Student: How can a binder grip a surface that mixes greasy side chains on strands with loops bearing acids and exposed backbone? That is the problem posed by this CdiI immunity protein domain-containing protein from Enterobacterales.

The target: MFIVYLWDKVVGESITALEDFPGNESFLIRDDRCRYPLLSELSNCDMEIFSDEQLGELREEISNLMRYELSGQDVQDYLLSVIALIDQADSDSKSILFSPF

The starting minibinder, of 91 residues: SEEYREKLMELMARLKAKFDALSPEEQAEFRRDFLRLLFDGEENEPEYLRPSDEEIVRALAEVLEDPEVSVEALRRAVILAWVALRAARRQ

Predicted starting complex, target first:
């Protein structure tokens, strides 16, 4: 399971985390590097941090995942919460951290 | 250098498997302070105190070979592997 954090990389602090969604690695990890250059960097054994210009790109990838790939209501609601967290990170000049630990 | 990165990824996958075998209570203990320690592990250590690539691989292997590894030791190993992997990717 990925835990998704709003991360302040300047002071090394997790500000908040999204509610747990067991099995989210099954839909967050993408194999298509052309369509999902950022989500395809996710690994079930490594942490990834997205910042700055990447946040807009990550937001678009999550939106495309919702629009074209996935249909469950609970998954859609979770991905909306990911988008809201990305928007908060972008607004506050923070980061998004994905941890499989 | 590429062989080293591949080795680190292999070791990280094995560390993840040990984490997944932890109880929920042990995973929660692992997560306590994890991100703070991860950030500290990225902060400035003097270069003369940094372990060599071979010392890093050996330290990770010791944790992986120990069937009774503590949560704290596993956490330190994950942080070491992550910092080493990021450093190796910058080259």
């Amino acid at each position: 399971m990925f835990i998704v954090y709003l991360w302040d990389k300047v002071v090394g602090e997790s500000i908040t985390a999204l509610e747990d969604f067991p099995g989210n690695e099954s839909f967050l990890i993408r194999d298509d590097r052309c369509r999902y250059p950022l989500l395809s960097e996710l690994s079930n054994c490594d942490m990834e941090i997205f910042s700055d210009e990447q946040l807009g790109e990550l937001r678009e990838e999550i939106s495309n995942l919702m629009r074209y790939e996935l249909s469950g209501q609970d998954v859609q609601d979770y991905l909306l919460s990911v988008i809201a967290l990305i928007d908060q990170a972008d607004s506050d000049s923070k980061s998004i951290l994905f941890s499989p630990f | 250098s590429e062989e080293y990165r591949e080795k680190l990824m292999e070791l990280m996958a094995r560390l993840k498997a040990k984490f997944d075998a932890l109880s929920p209570e042990e995973q929660a203990e692992f997560r306590r302070d994890f991100l703070r320690l991860l950030f500290d592990g990225e902060e400035n250590e003097p270069e003369y105190l940094r372990p060599s690539d071979e010392e890093i691989v050996r330290a990770l292997a010791e944790v992986l070979e120990d069937p009774e590894v503590s949560v704290e030791a596993l956490r330190r190993a994950v942080i070491l592997a992550w910092v080493a992997l990021r450093a190796a990717r910058r080259q």

Tutor: It has to cover the greasy parts without stranding polar groups away from water. All structures and binding outcomes here are computed predictions, not measurements. Each step makes substitutions in the binder and is compared with the best design so far.

Student: Is binding preserved with tyrosine in place of Leu35?

Tutor: No, predicted binding is greatly reduced. Leucine, in helix 3, rests on the target's strand residues Tyr5, Trp7 and Leu97. Tyrosine keeps these and hydrogen-bonds to target Ser99, but binder Leu38 loses target Met47 and binder Phe39 loses target Trp7. The larger ring may displace its neighbours.

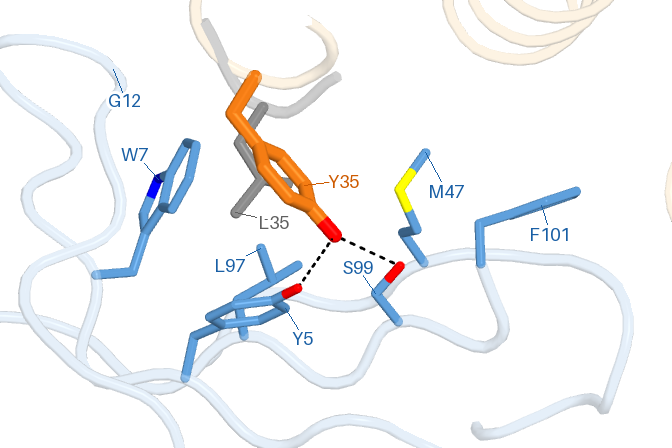
Tyrosine in place of Leu35 near target Tyr5, Trp7, Leu97 and Ser99, with the old side chain gray, the new orange and target residues blue. Only one of the repeated predictions is pictured each time, with dashes for its possible hydrogen bonds; the text counts only contacts that most of the models share.

Student: Does isoleucine in place of Leu38 improve binding, or is it a liability?

Tutor: It's a predicted liability. Both side chains touch target Met47, so the contacts don't explain it. Isoleucine's branching near the backbone may suit helix 3 less well.

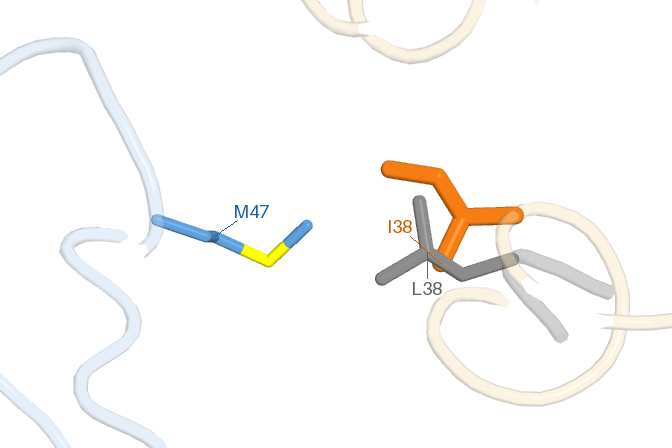
Isoleucine in place of Leu38, beside target Met47.

Student: Do isoleucine in place of Leu15, asparagine in place of Lys16 and tryptophan in place of Phe19 leave binding unchanged?

Tutor: No, predicted binding falls sharply, and no reliable bound arrangement emerges. In the original helix 1, Leu15 grazes target Phe101, Phe19 leans on it, and Lys16 spans target Asn44, Cys45, Pro100 and Phe101. No single substitution can be blamed.

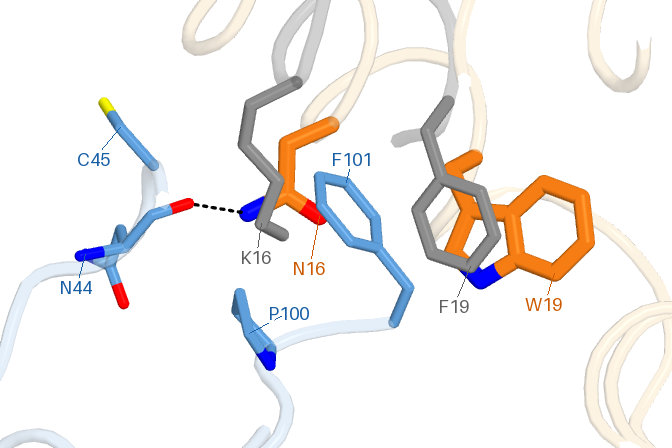
Asparagine in place of Lys16 and tryptophan in place of Phe19, near target Asn44, Cys45, Pro100 and Phe101.

Student: How's binding affected by glutamate in place of Lys16?

Tutor: Very negatively in the prediction, and the binder's placement is again uncertain. Lysine lays a long chain across the target's loops. Glutamate is shorter and negative, plausibly a poor match near target Asp46 and the chain's end at Phe101.

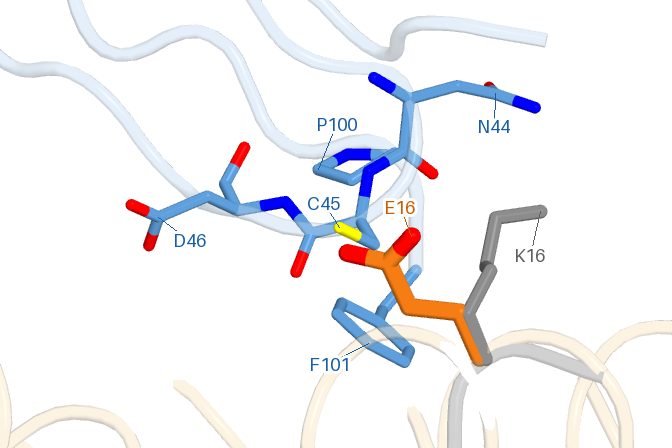
Glutamate in place of Lys16, laid onto the earlier design's pose near target Asn44, Cys45, Asp46, Pro100 and Phe101.

Student: Does binding survive tyrosine in place of each of Leu15, Phe19 and Phe34?

Tutor: It's predicted to be much weaker. All stay near target Phe101, but position 34 loses target Met47. Binder Ala13 loses target Cys45 and binder Phe39 loses target Val11, though binder Trp82 gains a hydrogen bond to target Asp46. Added hydroxyls may sit badly in this greasy cluster.

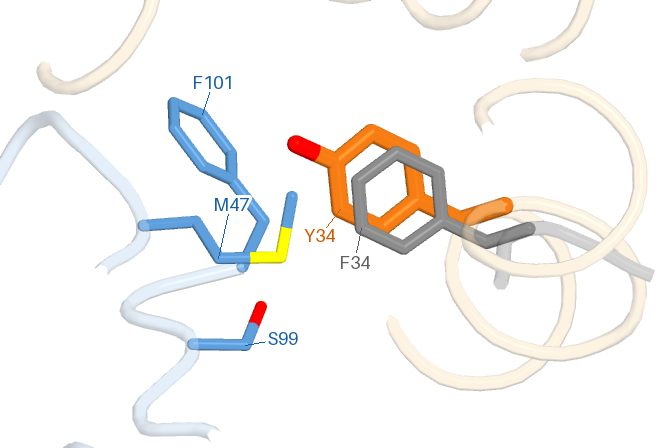
Tyrosine in place of Phe34, near target Met47, Ser99 and Phe101.

Student: Do glycine in place of Ala13, tryptophan in place of Phe19 and leucine in place of Phe39 help or hurt?

Tutor: Together they hurt predicted binding. Glycine only brushes target Cys45, while tryptophan still meets target Phe101. Phe39 covers target Trp7, Val10, Val11 and Gly12, whereas leucine reaches just Lys9 and Gly12. Thinner packing is a plausible cause.

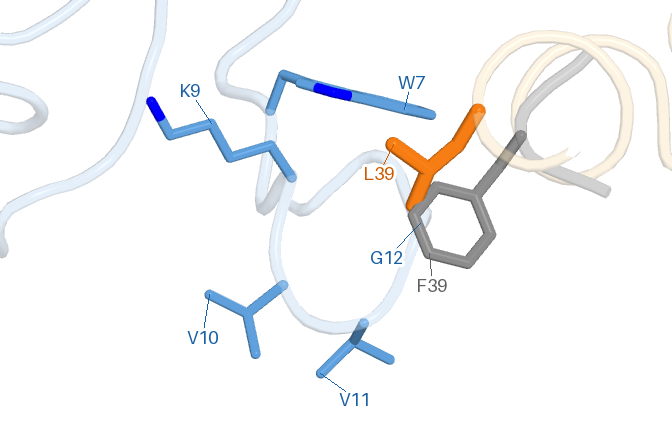
Leucine in place of Phe39, near target Trp7, Lys9, Val10, Val11 and Gly12.

Student: Is binding unchanged with valine in place of Arg31, proline in place of Trp82 and tyrosine in place of Arg89?

Tutor: No, predicted binding drops steeply, with no dependable placement. Arg31 ordinarily touches target Ile3 and hydrogen-bonds to the backbone of target Phe101. Trp82 bonds to the backbone of target Met47, and Arg89 forms salt bridges with target Asp46 and Glu48. The replacements lack that chemistry, and proline may also disrupt helix 6.

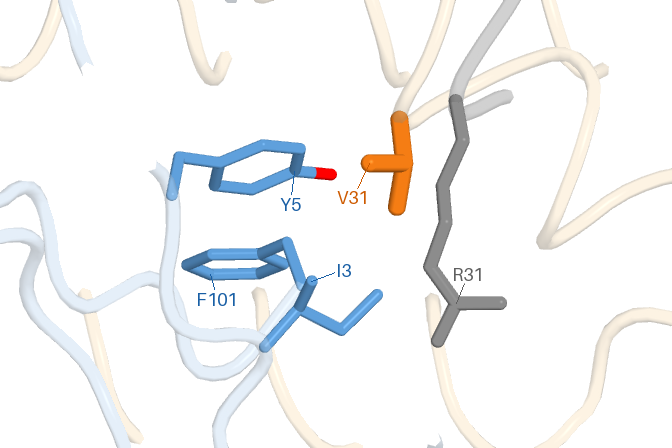
Valine in place of Arg31, laid onto the earlier design's pose near target Ile3, Tyr5 and Phe101.

Student: What does histidine in place of Arg36 do to binding?

Tutor: Little, by prediction. Either residue only skims target Gly12, so little seems to be at stake in this design.

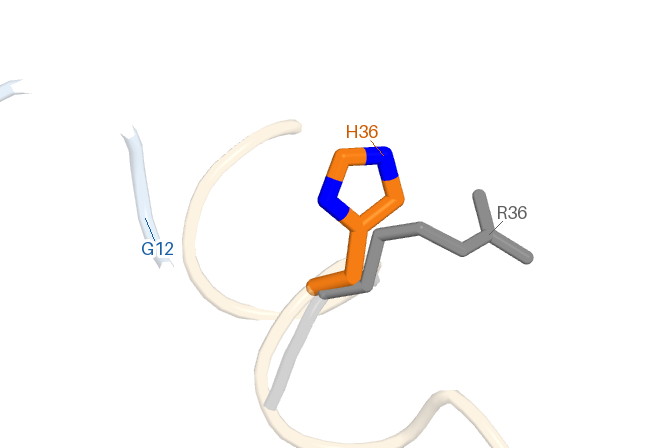
Histidine in place of Arg36, near target Gly12.

Student: Is binding preserved with methionine in place of Ala13?

Tutor: Yes, essentially preserved in the model. Both touch target Cys45, and the longer chain finds no new partner.

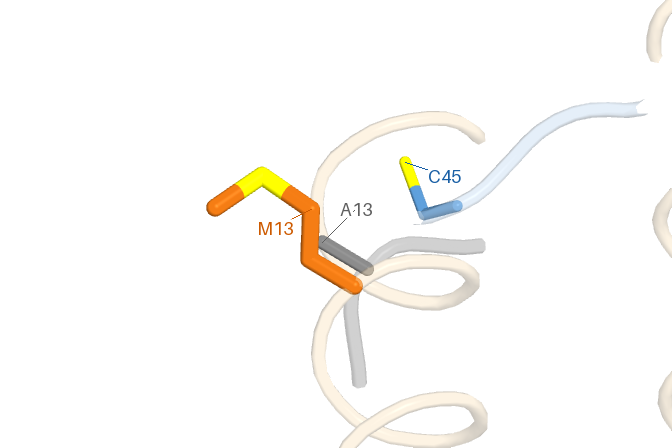
Methionine in place of Ala13, beside target Cys45.

Student: Is tyrosine in place of Leu15, alone, an improvement or a liability?

Tutor: Neither; it's predicted to be neutral. Like leucine, it hardly reaches target Phe101. The earlier loss with three tyrosines therefore probably involves position 19, position 34 or the combination.

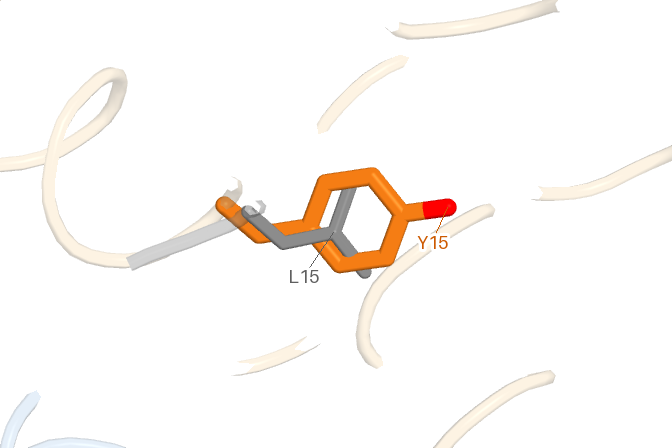
Tyrosine in place of Leu15, with no target residue close enough to draw.

Student: Do glutamine in place of Phe19, methionine in place of Leu35 and glutamine in place of Arg36 leave binding as it is?

Tutor: No, predicted binding goes far down. Gln19 adds a hydrogen bond to the backbone of target Phe101, Met35 adds target Met47, and Gln36 grazes target Glu13. Binder Lys16, however, loses target Cys45. Giving up the ring at 19 may outweigh the gains, though this step can't isolate that.

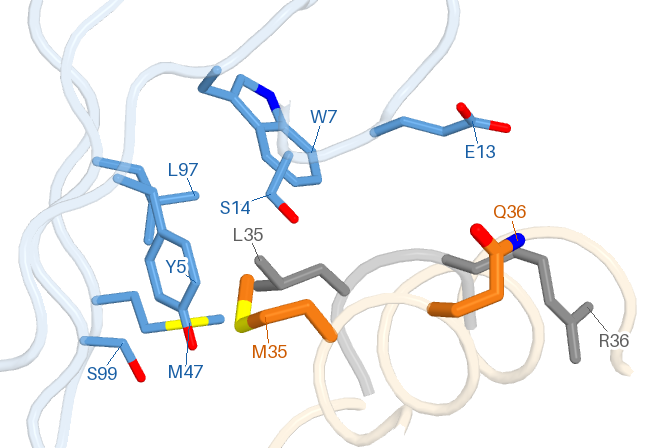
Methionine in place of Leu35 and glutamine in place of Arg36, near target Tyr5, Trp7, Glu13, Met47 and Leu97.

Student: How's binding affected by arginine in place of Lys16?

Tutor: Very negatively, the model predicts. Arginine hydrogen-bonds to the backbone of target Asn44 and Pro100, and binder Trp82 bonds to target Asp46. Yet both position 16 and binder Ala13 lose target Cys45. Since glutamate also fares poorly, lysine's slender shape probably matters beyond its charge.

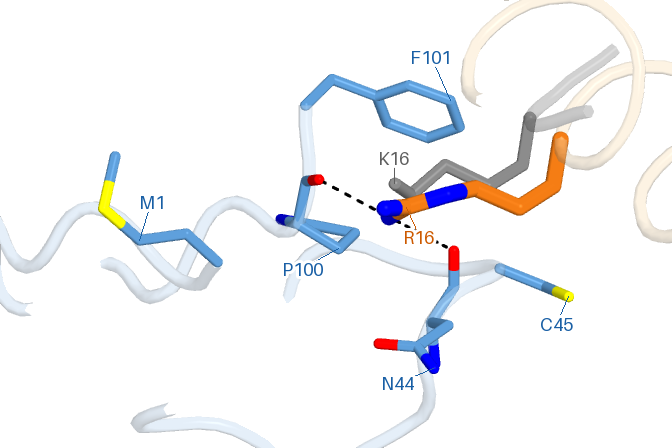
Arginine in place of Lys16, near target Asn44, Cys45, Pro100 and Phe101.

Student: Does binding hold up with methionine in place of Phe19, leucine in place of Phe34 and glutamine in place of Leu35?

Tutor: No, it's predicted to be reduced. Met19 slips off target Phe101, while Leu34 keeps the old partners. Gln35 trades target Tyr5 for a hydrogen bond to Ser14. Binder Met9 picks up target Cys45, but binder Ala13 and Lys16 lose it, among other shifts. Helix 1 may be seated less well.

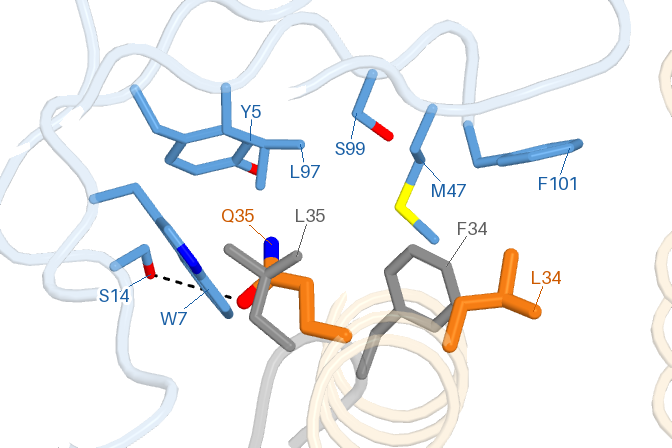
Glutamine in place of Leu35 and leucine in place of Phe34, near target Tyr5, Trp7, Ser14, Met47 and Phe101.

Student: Does phenylalanine in place of Val78 improve binding or impair it?

Tutor: It badly impairs predicted binding. This helix 6 position still touches target Phe101, but binder Ala13 loses target Cys45. The ring may overfill the space around Phe101 and nudge helix 1 away.

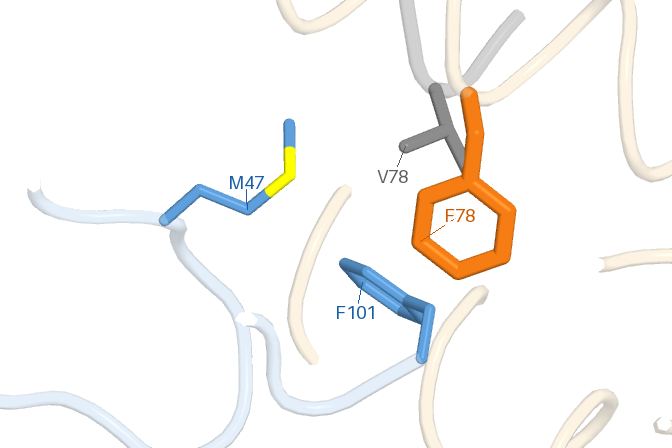
Phenylalanine in place of Val78, near target Met47 and Phe101.

Student: Does histidine in place of Phe39 leave binding unchanged?

Tutor: No, predicted binding goes up, and this becomes the best design so far. Histidine still lies against target Trp7, Val11 and Gly12, and adds hydrogen bonds to the backbone of target Lys9 and Val10. A flat ring with polar nitrogens seems to suit this loop's exposed backbone.

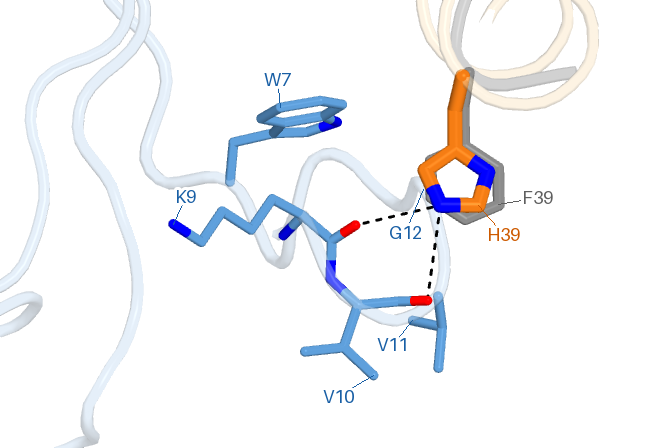
Histidine in place of Phe39, near target Trp7, Lys9, Val10, Val11 and Gly12.

Student: With His39 kept, how's binding affected by glutamine in place of Glu43?

Tutor: It isn't, really, in the prediction. Neither residue makes lasting contact with the target, and Glu43 stays.

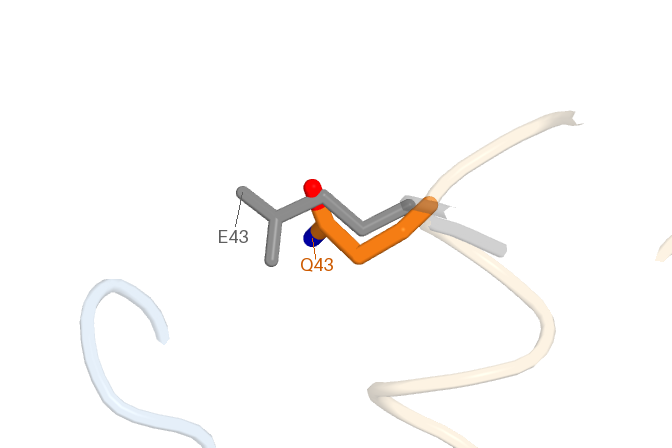
Glutamine in place of Glu43, with no target residue close enough to draw.

Student: Is binding preserved with glycine in place of Asp33, alanine in place of Pro46 and glycine in place of Ala81?

Tutor: Preserved and improved, by prediction, so all three join the best design so far. These positions, in a loop and helices 4 and 6, make no steady target contact before or after. Elsewhere, binder Leu38 gains target Trp7, binder Val78 gains target Met47, and binder Trp82 recovers its bond to that methionine's backbone, while binder Leu35 loses target Leu97. The helices may settle differently, but no one substitution can take the credit.

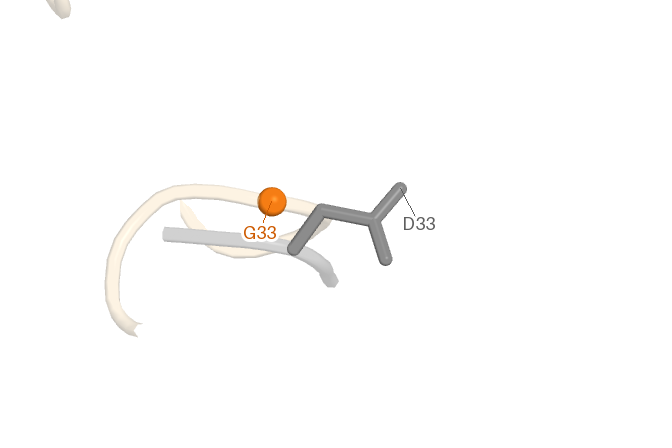
Glycine in place of Asp33, with no target residue close enough to draw.

Student: Is valine in place of Trp82 a gain or a liability?

Tutor: A predicted liability. Valine touches target Met47 but cannot hydrogen-bond to its backbone, and it loses target Ile49. Binder Leu38 and His39 also lose target Trp7. Scattered new contacts, such as binder Leu85 with target Asp46, apparently don't compensate.

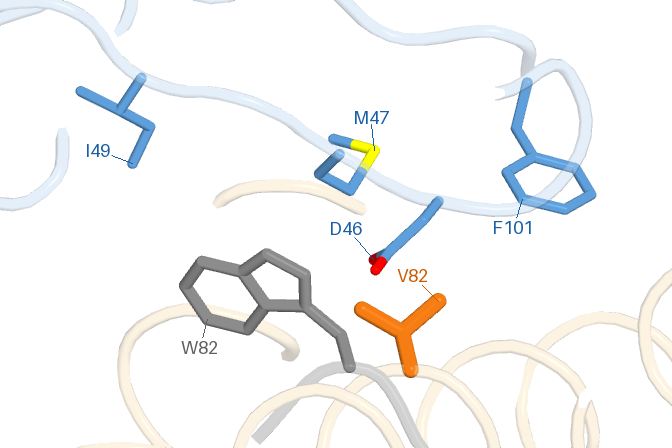
Valine in place of Trp82, near target Asp46, Met47, Ile49 and Phe101.

Student: Do phenylalanine in place of His39, phenylalanine in place of Trp82 and lysine in place of Arg86 leave binding unchanged?

Tutor: No, predicted binding declines greatly. Phe39 scarcely reaches target Trp7. Phe82 touches target Cys45, Asp46, Met47 and Phe101 but leaves Ile49, and position 86 stays clear of the target. Neither new ring can hydrogen-bond to target backbone, a likely cost, though the substitutions aren't separated here.

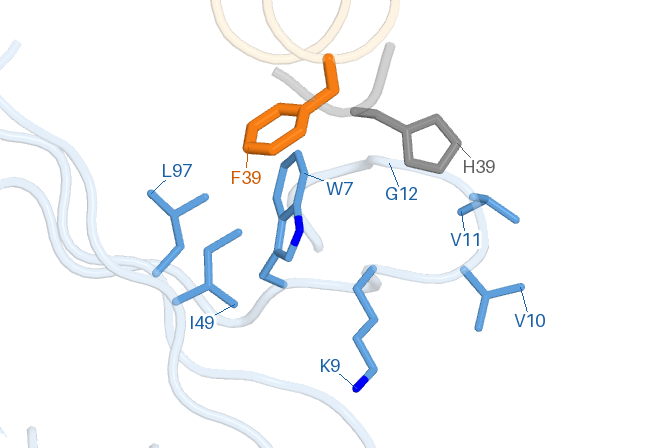
Phenylalanine in place of His39, near target Trp7, Lys9, Val10, Val11 and Gly12.

Student: Which design is best overall?

Tutor: The one carrying Gly33, His39, Ala46 and Gly81. It has a confidently modelled interface and is predicted to bind far better than the start.

Its sequence: SEEYREKLMELMARLKAKFDALSPEEQAEFRRGFLRLLHDGEENEAEYLRPSDEEIVRALAEVLEDPEVSVEALRRAVILGWVALRAARRQ

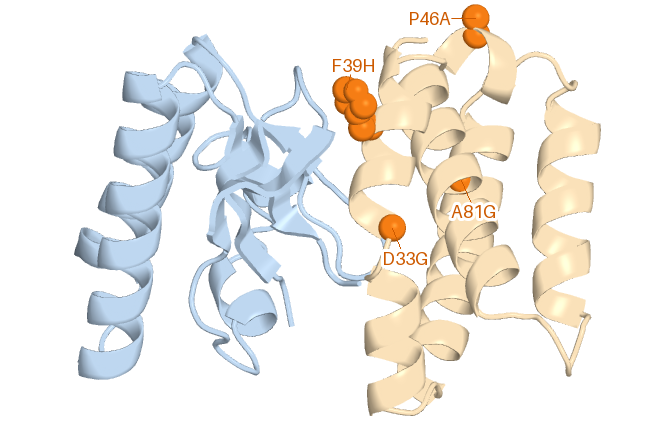
The final complex, with the target pale blue, the binder pale orange and side chains that differ from the start as orange spheres.

Student: What does this target want from a binder?

Tutor: The predictions favor a snug, greasy cradle for target Phe101 and Met47, built from binder Phe19, Phe30, Phe34, Leu38 and a small Val78. They favor leucine at binder position 35 against target Tyr5 and Trp7, and lysine at 16 across target Cys45 and Pro100.

Exposed target backbone appears to want hydrogen bonds from side chains that also pack: binder His39 to target Lys9, binder Trp82 to target Met47, and binder Arg31 to target Phe101. In the final model, binder Arg89 pairs with target Asp46 and Glu48, and binder Arg36 with target Glu13, though neither salt bridge is shown to be essential.

Binder positions 13, 15 and 43 tolerate the single substitutions tried. The predictions argue against bulky rings at 35 or 78, isoleucine at 38, replacing Lys16 or shrinking Trp82, and against trusting a new hydrogen bond that comes at the expense of nearby packing.